# Side-chain swaps in a minibinder against the IMP4 Brix domain

This site asks a binder to cover a sheet of mixed hydrophobic and polar side chains while accommodating loops that carry both positive and negative charge. The target is the Brix domain of U3 small nucleolar ribonucleoprotein protein IMP4 from Eremothecium gossypii. All structures and binding outcomes here are computed; none comes from an experiment.

Target sequence: PKVIVTTSRDPSTRLSQFAKEVKLLFPTSVRLNRGNYIMKNLVDACQKSGTTDLVVLHEHRGVPTALTISHFPHGPTASFSLHNVVLRHDILNAGNQSEVHPHLIFDNFTTPLGQRVVKILKHMFPPGVKKDSPRVITFANRGDFISVRQHVYVKTRDGVELAEVGPRFEMKLYELTLGTLE

Starting 91-residue binder: MTKLEKALKKIVKVVKKEMKKNKKEKEKKKFKKELEEIAEEYEIDEDTFVLLMVTAKIILRFGGSEDEVLDFEQSEDKLQEWFLEQEENNQ

Modelled complex:
């Protein structure tokens, strides 16, 4: 996949920081500074560049409030509200960020809608993760809120040890449409 | 239920017990032996076993149980196929 992560126009410092952290979740992604692009021009650029997915982060008064994923060339588009966002620098003893391909965990997506969400999220990650990759990203569905967490692990003599990397957030799907962003 | 799903469910149960108890070295060796027996029973290679251990610990951090695992990505196609089969069997 070829993933672009961007923001609403004129992002706050906090949203820009969150965008950097969200970009790092996706190993094949690039972050795009939104600048003066309107959504139509952004979508057109994605279509022409062979981008597979566009992630747009939105905020209200400096607090990240929404994350939208649009799949190209023909959709779908999934919009999530964001809750309880904690940036990496606010996590005590946060583990080191890695750019290797992560193992993915999808927990408790048992409904047909949940399975569509899994497919949308999974498509943004390249296949073929190495077995020894120390990086794990978890999407845990509890009560229609999806908790998103990133960890690294090490193998020890006594088993495995996990360190949280961040960011932390919950997201809740509020809209799923068949097309791309317009 | 597939071989790996059965193994993961057993691993989650053992890890849950390990996390709840105030453990001395003797108890740590007991849990380690239980986990090794699961790996032998289901013929799980070391790399896959480590990933199942990681998965179990993460599930438990979310307050989950051995009955709720759906999917994770790894390099071995059999494990991805197992998660997809679980998805179909949850009807």
């Amino acid at each position: 996949p070829k993933v672009i992560v961007t923001t609403s126009r004129d992002p706050s410092t906090r949203l820009s920081q969150f965008a950097k952290e969200v970009k790092l979740l996706f190993p094949t992604s690039v972050r795009l500074n939104r600048g003066n692009y309107i959504m139509k021009n952004l979508v057109d650029a994605c279509q022409k560049s062979g981008t597979t997915d566009l992630v747009v982060l939105h905020e209200h008064r400096g607090v990240p409030t929404a994350l939208t994923i649009s799949h190209f060339p023909h959709g779908p588009t999934a919009s999530f509200s964001l809750h309880n966002v904690v940036l990496r620098h606010d996590i005590l003893n946060a583990g080191n960020q890695s750019e290797v391909h992560p193992h993915l965990i999808f927990d408790n997506f048992t409904t047909p809608l949940g399975q569509r969400v899994v497919k949308i999220l999974k498509h943004m990650f390249p296949p073929g993760v190495k077995k020894d990759s120390p990086r794990v990203i978890t999407f845990a569905n509890r009560g229609d809120f999806i908790s998103v967490r990133q960890h690294v692990y090490v193998k020890t003599r006594d088993g495995v040890e996990l360190a949280e990397v961040g960011p932390r957030f919950e997201m809740k799907l509020y809209e799923l449409t068949l097309g791309t962003l317009e | 239920m597939t071989k790996l799903e059965k193994a993961l469910k057993k691993i989650v149960k053992v890890v849950k017990k390990e996390m709840k108890k105030n453990k001395k070295e003797k108890e740590k060796k007991k849990f380690k032996k239980e986990l090794e027996e699961i790996a032998e029973e289901y013929e799980i290679d070391e790399d896959t076993f480590v990933l199942l251990m990681v998965t179990a610990k993460i599930i438990l951090r979310f307050g989950g149980s051995e009955d709720e695992v759906l999917d994770f990505e790894q390099s071995e196609d059999k494990l991805q196929e197992w998660f997809l089969e679980q998805e179909e069997n949850n009807q």

Each trial modifies the incumbent, the best design so far, and is judged against it. Swaps carry forward only where stated. Residues numbered above 100 belong to the target, and the rest to the binder unless marked otherwise.

## Trial 1: Ile58Leu

Ile58, on helix 3, rests against Ile105, Val136, Thr138 and Leu162. Leucine is predicted to be tolerated. It meets His151 and Leu162, suggesting that either branched shape can occupy this patch.

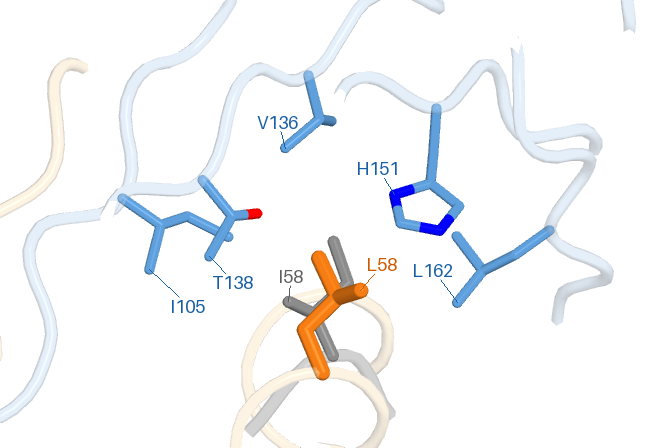
Ile58Leu, with the old side chain gray, the new one orange, and target Ile105, Val136, Thr138, His151 and Leu162 blue. Dashes in these pictures mark polar contacts in a single prediction; the text counts only contacts that most of the models share.

## Trial 2: Glu46Gln, Thr55Gln, Asp71Phe

On helix 3, Glu46 forms a salt bridge with Lys155 and Thr55 contacts Ile105; on helix 4, Asp71 grazes Phe106, Val118 and Lys122. Predicted binding is about unchanged. The new side chains make only marginal contact, but the binder shifts and Asp47 pairs with Lys155, perhaps replacing the lost bridge.

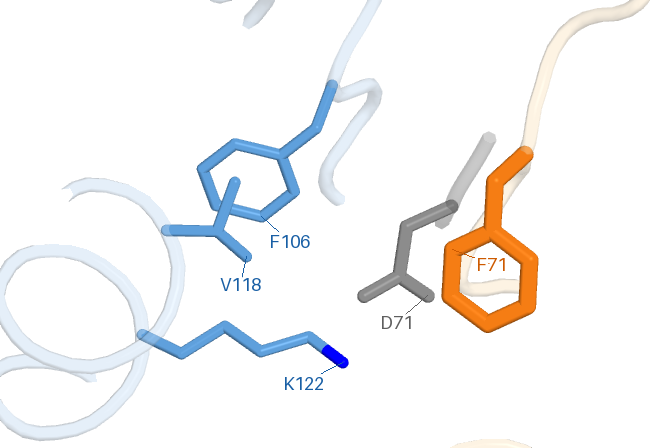
Asp71Phe beside target Phe106, Val118 and Lys122.

## Trial 3: Phe62Thr

Phe62, at the end of helix 3, lies across Thr138, Ala140, Ser147 and Arg149. The variant is expected to be a stronger binder and becomes the incumbent. Threonine keeps Ala140 and hydrogen-bonds to Arg142 through both side chain and backbone. In the shifted pose, Ile58 reaches His151 and Ile59 engages Asp107 and Arg142, so the smaller residue may let the helix settle better.

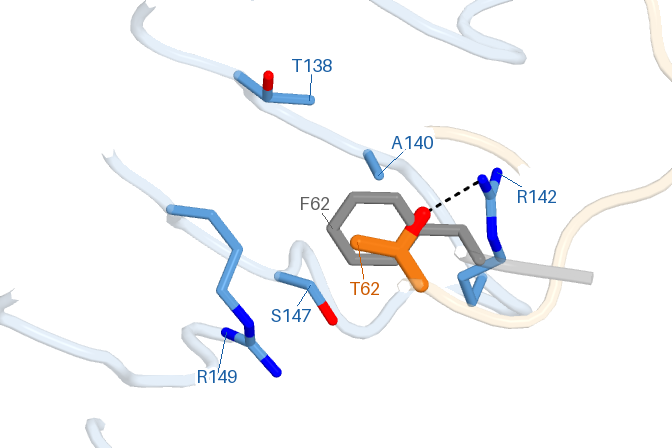
Phe62Thr among target Thr138, Ala140, Arg142, Ser147 and Arg149.

## Trial 4: Val54Leu, Arg61Phe, Val69Phe

On helix 3, Val54 sits against Tyr153, Val160 and Leu162, and Arg61 against Leu162; Val69 on helix 4 brushes Asp107. The set is predicted to be severely damaging. No reliable pose emerges, so the new contacts are unknown. Added bulk may crowd the interface, but no single swap can be blamed.

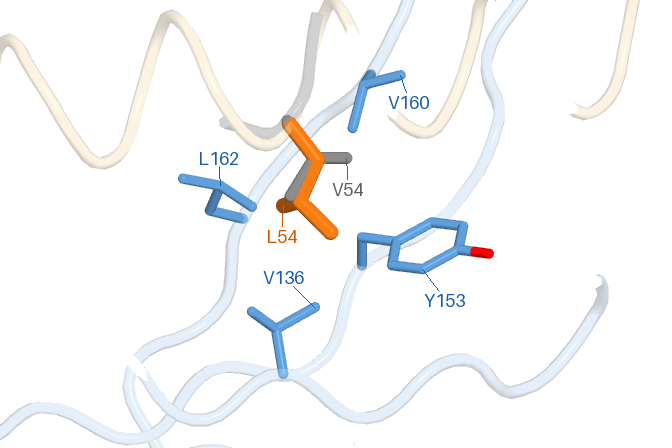
Val54Leu with target Val136, Tyr153, Val160 and Leu162.

## Trial 5: Leu51Ile, Thr62Phe

Leu51, on helix 3, contacts His103 and Tyr153, while Thr62 touches Ala140 and bonds to Arg142. Together the swaps are expected to hurt. Ile51 keeps both partners, whereas Phe62 regains its earlier footprint without the Arg142 hydrogen bonds. Undoing trial 3 probably contributes, although Ile51 may also carry a cost.

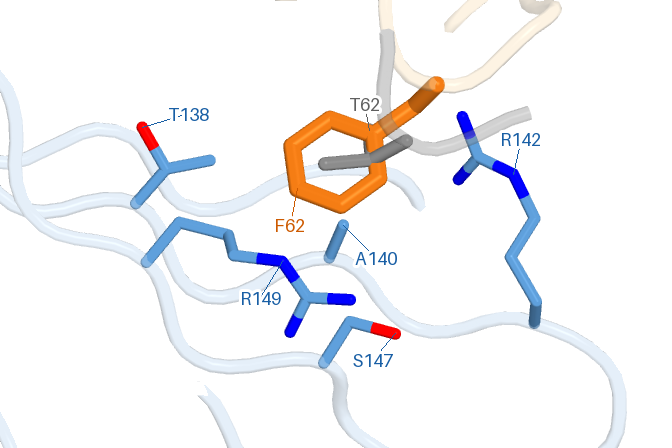
Thr62Phe among target Thr138, Ala140, Arg142, Ser147 and Arg149.

## Trial 6: Leu51Ile, Glu85Gln

Leu51 lies against His103 and Tyr153; Glu85, on helix 5, has no lasting target contact. This variant is expected to be a weaker binder. Ile51 retains its neighbors and Gln85 stays unengaged, but the pose moves and Ile58 leaves Leu162. Leu51Ile is shared with trial 5, hinting that branching next to the backbone fits poorly here, though neither trial isolates it.

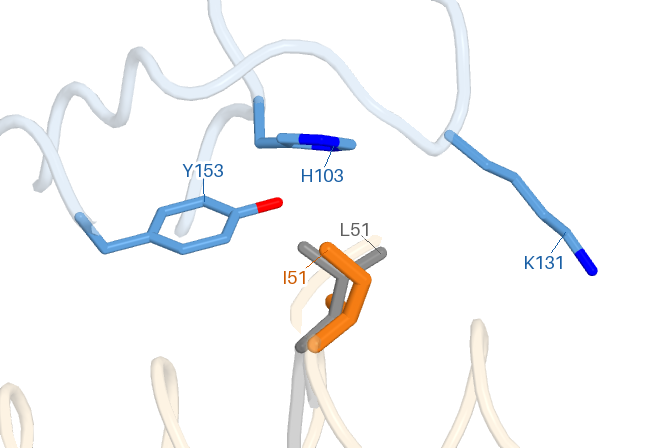
Leu51Ile near target His103, Lys131 and Tyr153.

## Trial 7: Gly63Glu, Asn90Ala

Both positions lie in loops: Gly63 skims Arg142, and Asn90 has no regular partner. The pair is predicted to be tolerated. Glu63 only skims Arg142 too, and Ala90 just reaches target Met39 and Glu182. The binder shifts, gaining a Lys32–Asp158 salt bridge but losing some packing on Leu162, changes that may cancel.

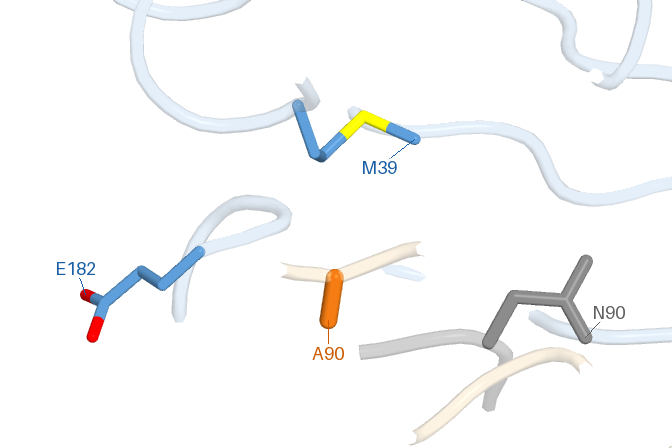
Asn90Ala near target Met39 and Glu182, with the old binder superimposed on the new pose.

## Trial 8: Glu25Lys, Ile58Leu, Glu68Asp

Glu25, on helix 2, makes no consistent contact. Ile58 meets Val136, Thr138, His151 and Leu162, and Glu68 on helix 4 lightly touches Asp107 and Asn108. The combination is predicted to be damaging. Lys25 remains unengaged, Leu58 trades Thr138 for Ile105, and Asp68 rests on Asn108 close to Asp107. Repulsion between the two aspartates is a plausible cause, alongside lost packing on Val160.

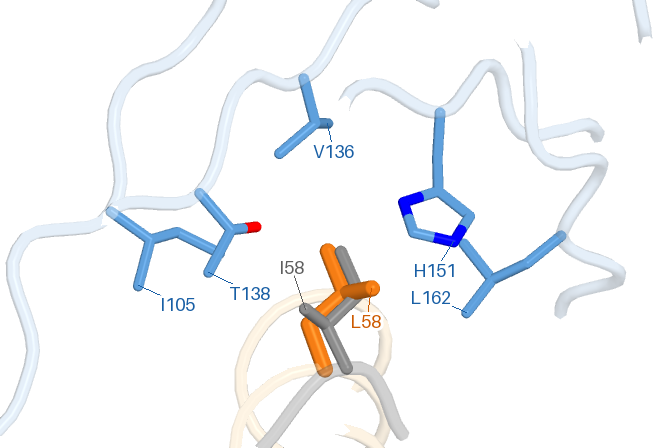
Ile58Leu with target Ile105, Val136, Thr138, His151 and Leu162.

## Trial 9: Glu73Val, Gln86Phe

Glu73, on helix 4, forms a salt bridge with Lys122; Gln86, on helix 5, grazes Lys119 and His123. The result is expected to be a much stronger binder, and both swaps enter the incumbent. Neither new residue keeps a target contact, so their own contacts do not explain the gain. The effect may be indirect: the binder repositions, bringing Lys28 against Asp158 and Lys32 against Arg157.

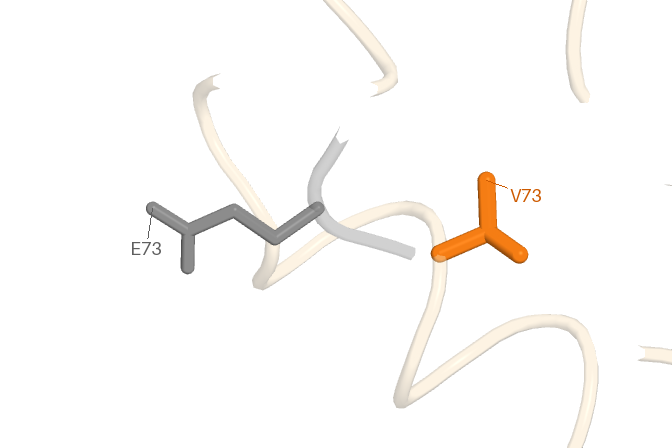
Glu73Val, with the old binder superimposed on the new pose and no target residue near enough to draw.

## Trial 10: Glu25Lys, Ile58Leu, Thr62Leu

Glu25 now lies near the like-charged Asp158. Ile58 contacts Ile105, Val136, Thr138, His151 and Leu162, and Thr62 bonds to Arg142. The swaps are predicted to be slightly advantageous, and all three carry forward. Lys25 rests on Asp158, Leu58 gives up Thr138, and Leu62 covers Thr138, Ala140 and Arg149 while keeping its backbone bond to Arg142. Relieved repulsion and added packing could both contribute. Two of these swaps also appear in trial 8, so their value may depend on pose and accompanying changes.

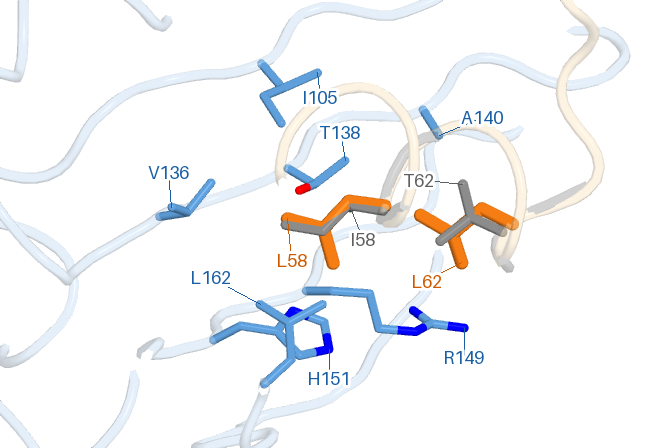
Ile58Leu and Thr62Leu against target Ile105, Val136, Thr138, Ala140, Arg149, His151 and Leu162.

## Trial 11: Val50Ile, Met53Tyr, Asn89Lys

On helix 3, Val50 touches Tyr153, Lys155 and Val160, and Met53 touches Val160; Asn89 on helix 5 has no stable partner. The set is expected neither to help nor to hurt. Each position keeps its contact pattern, suggesting that this edge has room for larger side chains without rewarding them.

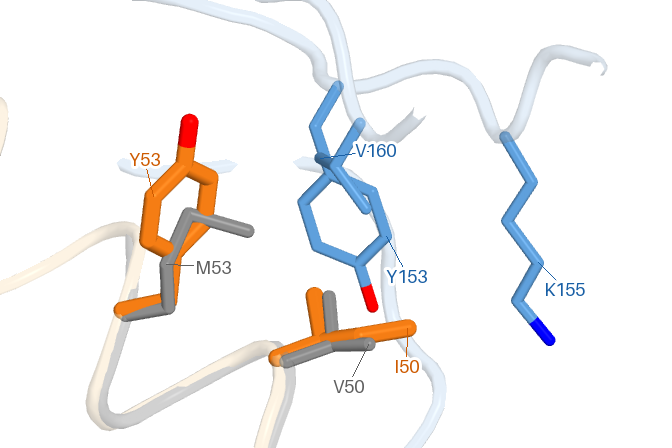
Val50Ile and Met53Tyr beside target Tyr153, Lys155 and Val160.

## Trial 12: Lys25Glu, Phe72Ile, Trp82Ile

Lys25 rests on Asp158, Phe72 of helix 4 on Ile105 and Phe106, and Trp82 of helix 5 on His103 and Lys131. A far weaker binder is expected. Glu25 faces the negative Asp158, Ile72 touches only Asp107, and Ile82 loses His103. Repulsion and the loss of two aromatic surfaces may add up.

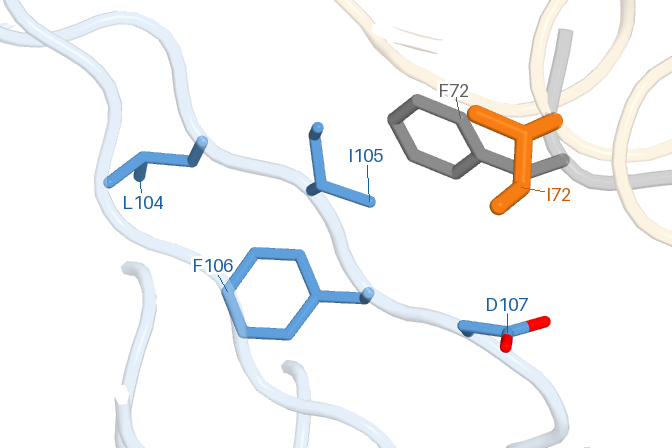
Phe72Ile along target Leu104, Ile105, Phe106 and Asp107.

## Trial 13: Phe72Ile

Phe72, which covers Ile105 and Phe106, is now changed alone. The swap is expected to hurt, though less than the previous combination. Ile72 keeps Ile105 but exchanges Phe106 for Asp107. In this background, the ring probably suits the hydrophobic strand better. The milder loss also suggests that Lys25Glu, Trp82Ile or both add to the damage in trial 12.

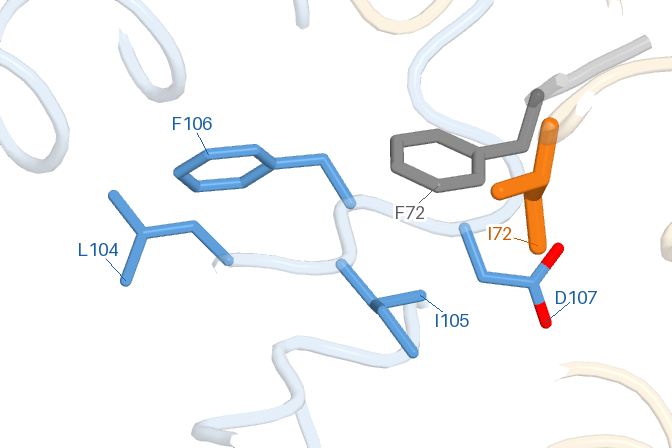
Phe72Ile beside target Leu104, Ile105, Phe106 and Asp107.

## Trial 14: Leu58Ile, Phe72Ile, Phe86Ser

Leu58 contacts Ile105, Val136, His151 and Leu162, Phe72 covers Ile105 and Phe106, and Phe86 has no persistent partner. The trio is predicted to be tolerated. Ile58 trades Ile105 for Thr138, Ile72 again meets Ile105 and Asp107, and Ser86 remains unengaged. One or both companion swaps apparently offset Phe72Ile, perhaps through a new Lys29–Asp158 salt bridge.

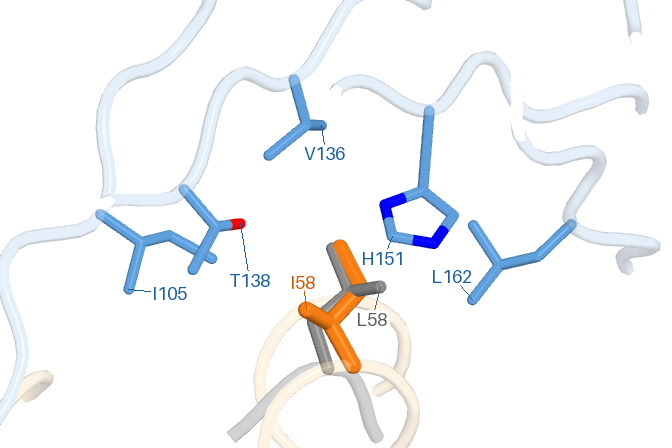
Leu58Ile with target Ile105, Val136, Thr138, His151 and Leu162.

## Trial 15: Leu62Phe, Glu68Val

Leu62 covers Thr138, Ala140 and Arg149, with a backbone bond to Arg142. Glu68 lies against Asp107 and Asn108 and forms a salt bridge with Arg142. The pair is predicted to be highly damaging. Phe62 keeps the backbone bond but exchanges Thr138 for Ser147, while Val68 loses the bridge and scarcely reaches the target. Both the missing charge and the bulkier ring may matter.

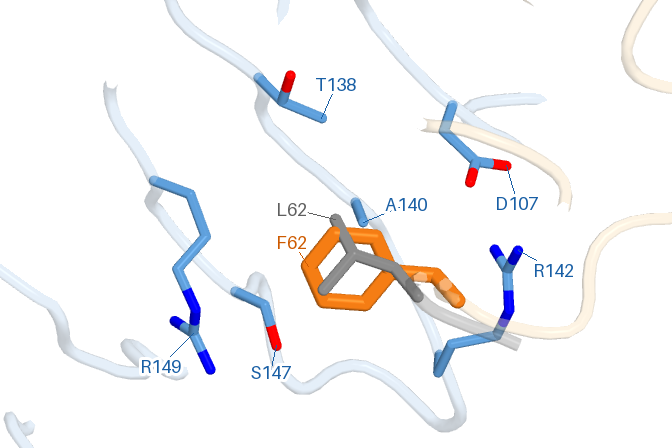
Leu62Phe among target Asp107, Thr138, Ala140, Arg142, Ser147 and Arg149.

## The resulting design and the site's preferences

The best design overall comes from trial 10 and is expected to be a much stronger binder than the start. Its net swaps are Glu25Lys, Ile58Leu, Phe62Leu, Glu73Val and Gln86Phe.

Final sequence: MTKLEKALKKIVKVVKKEMKKNKKKKEKKKFKKELEEIAEEYEIDEDTFVLLMVTAKLILRLGGSEDEVLDFVQSEDKLQEWFLEFEENNQ

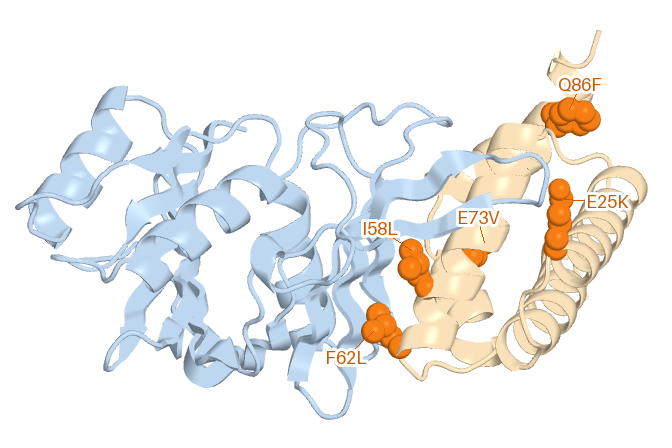
The final complex, with the target pale blue, the binder pale orange and side chains that differ from the start as orange spheres.

The predictions favor a largely aliphatic face on helix 3, with Val50, Leu51, Val54, Ile59 and leucine or isoleucine at 58 covering the target's sheet. At 62, they prefer leucine or threonine, hydrogen-bonded to Arg142, over phenylalanine. Aromatic Phe72 and Trp82 extend the packing to Phe106 and His103, although the loss of Phe72 can be offset. Val73 and Phe86 are favored as a pair, without a clear contact explanation.

At the rim, the models favor complementary charge: helix 2 lysines near Asp158 and Glu161, acids at 45 to 47 facing Lys131 and Lys155, and Glu68 reaching Arg142. Judging from combined swaps, the changes to avoid are isoleucine at 51 or 82, aspartate or valine at 68, an acid at 25, and simultaneous enlargement at 54, 61 and 69.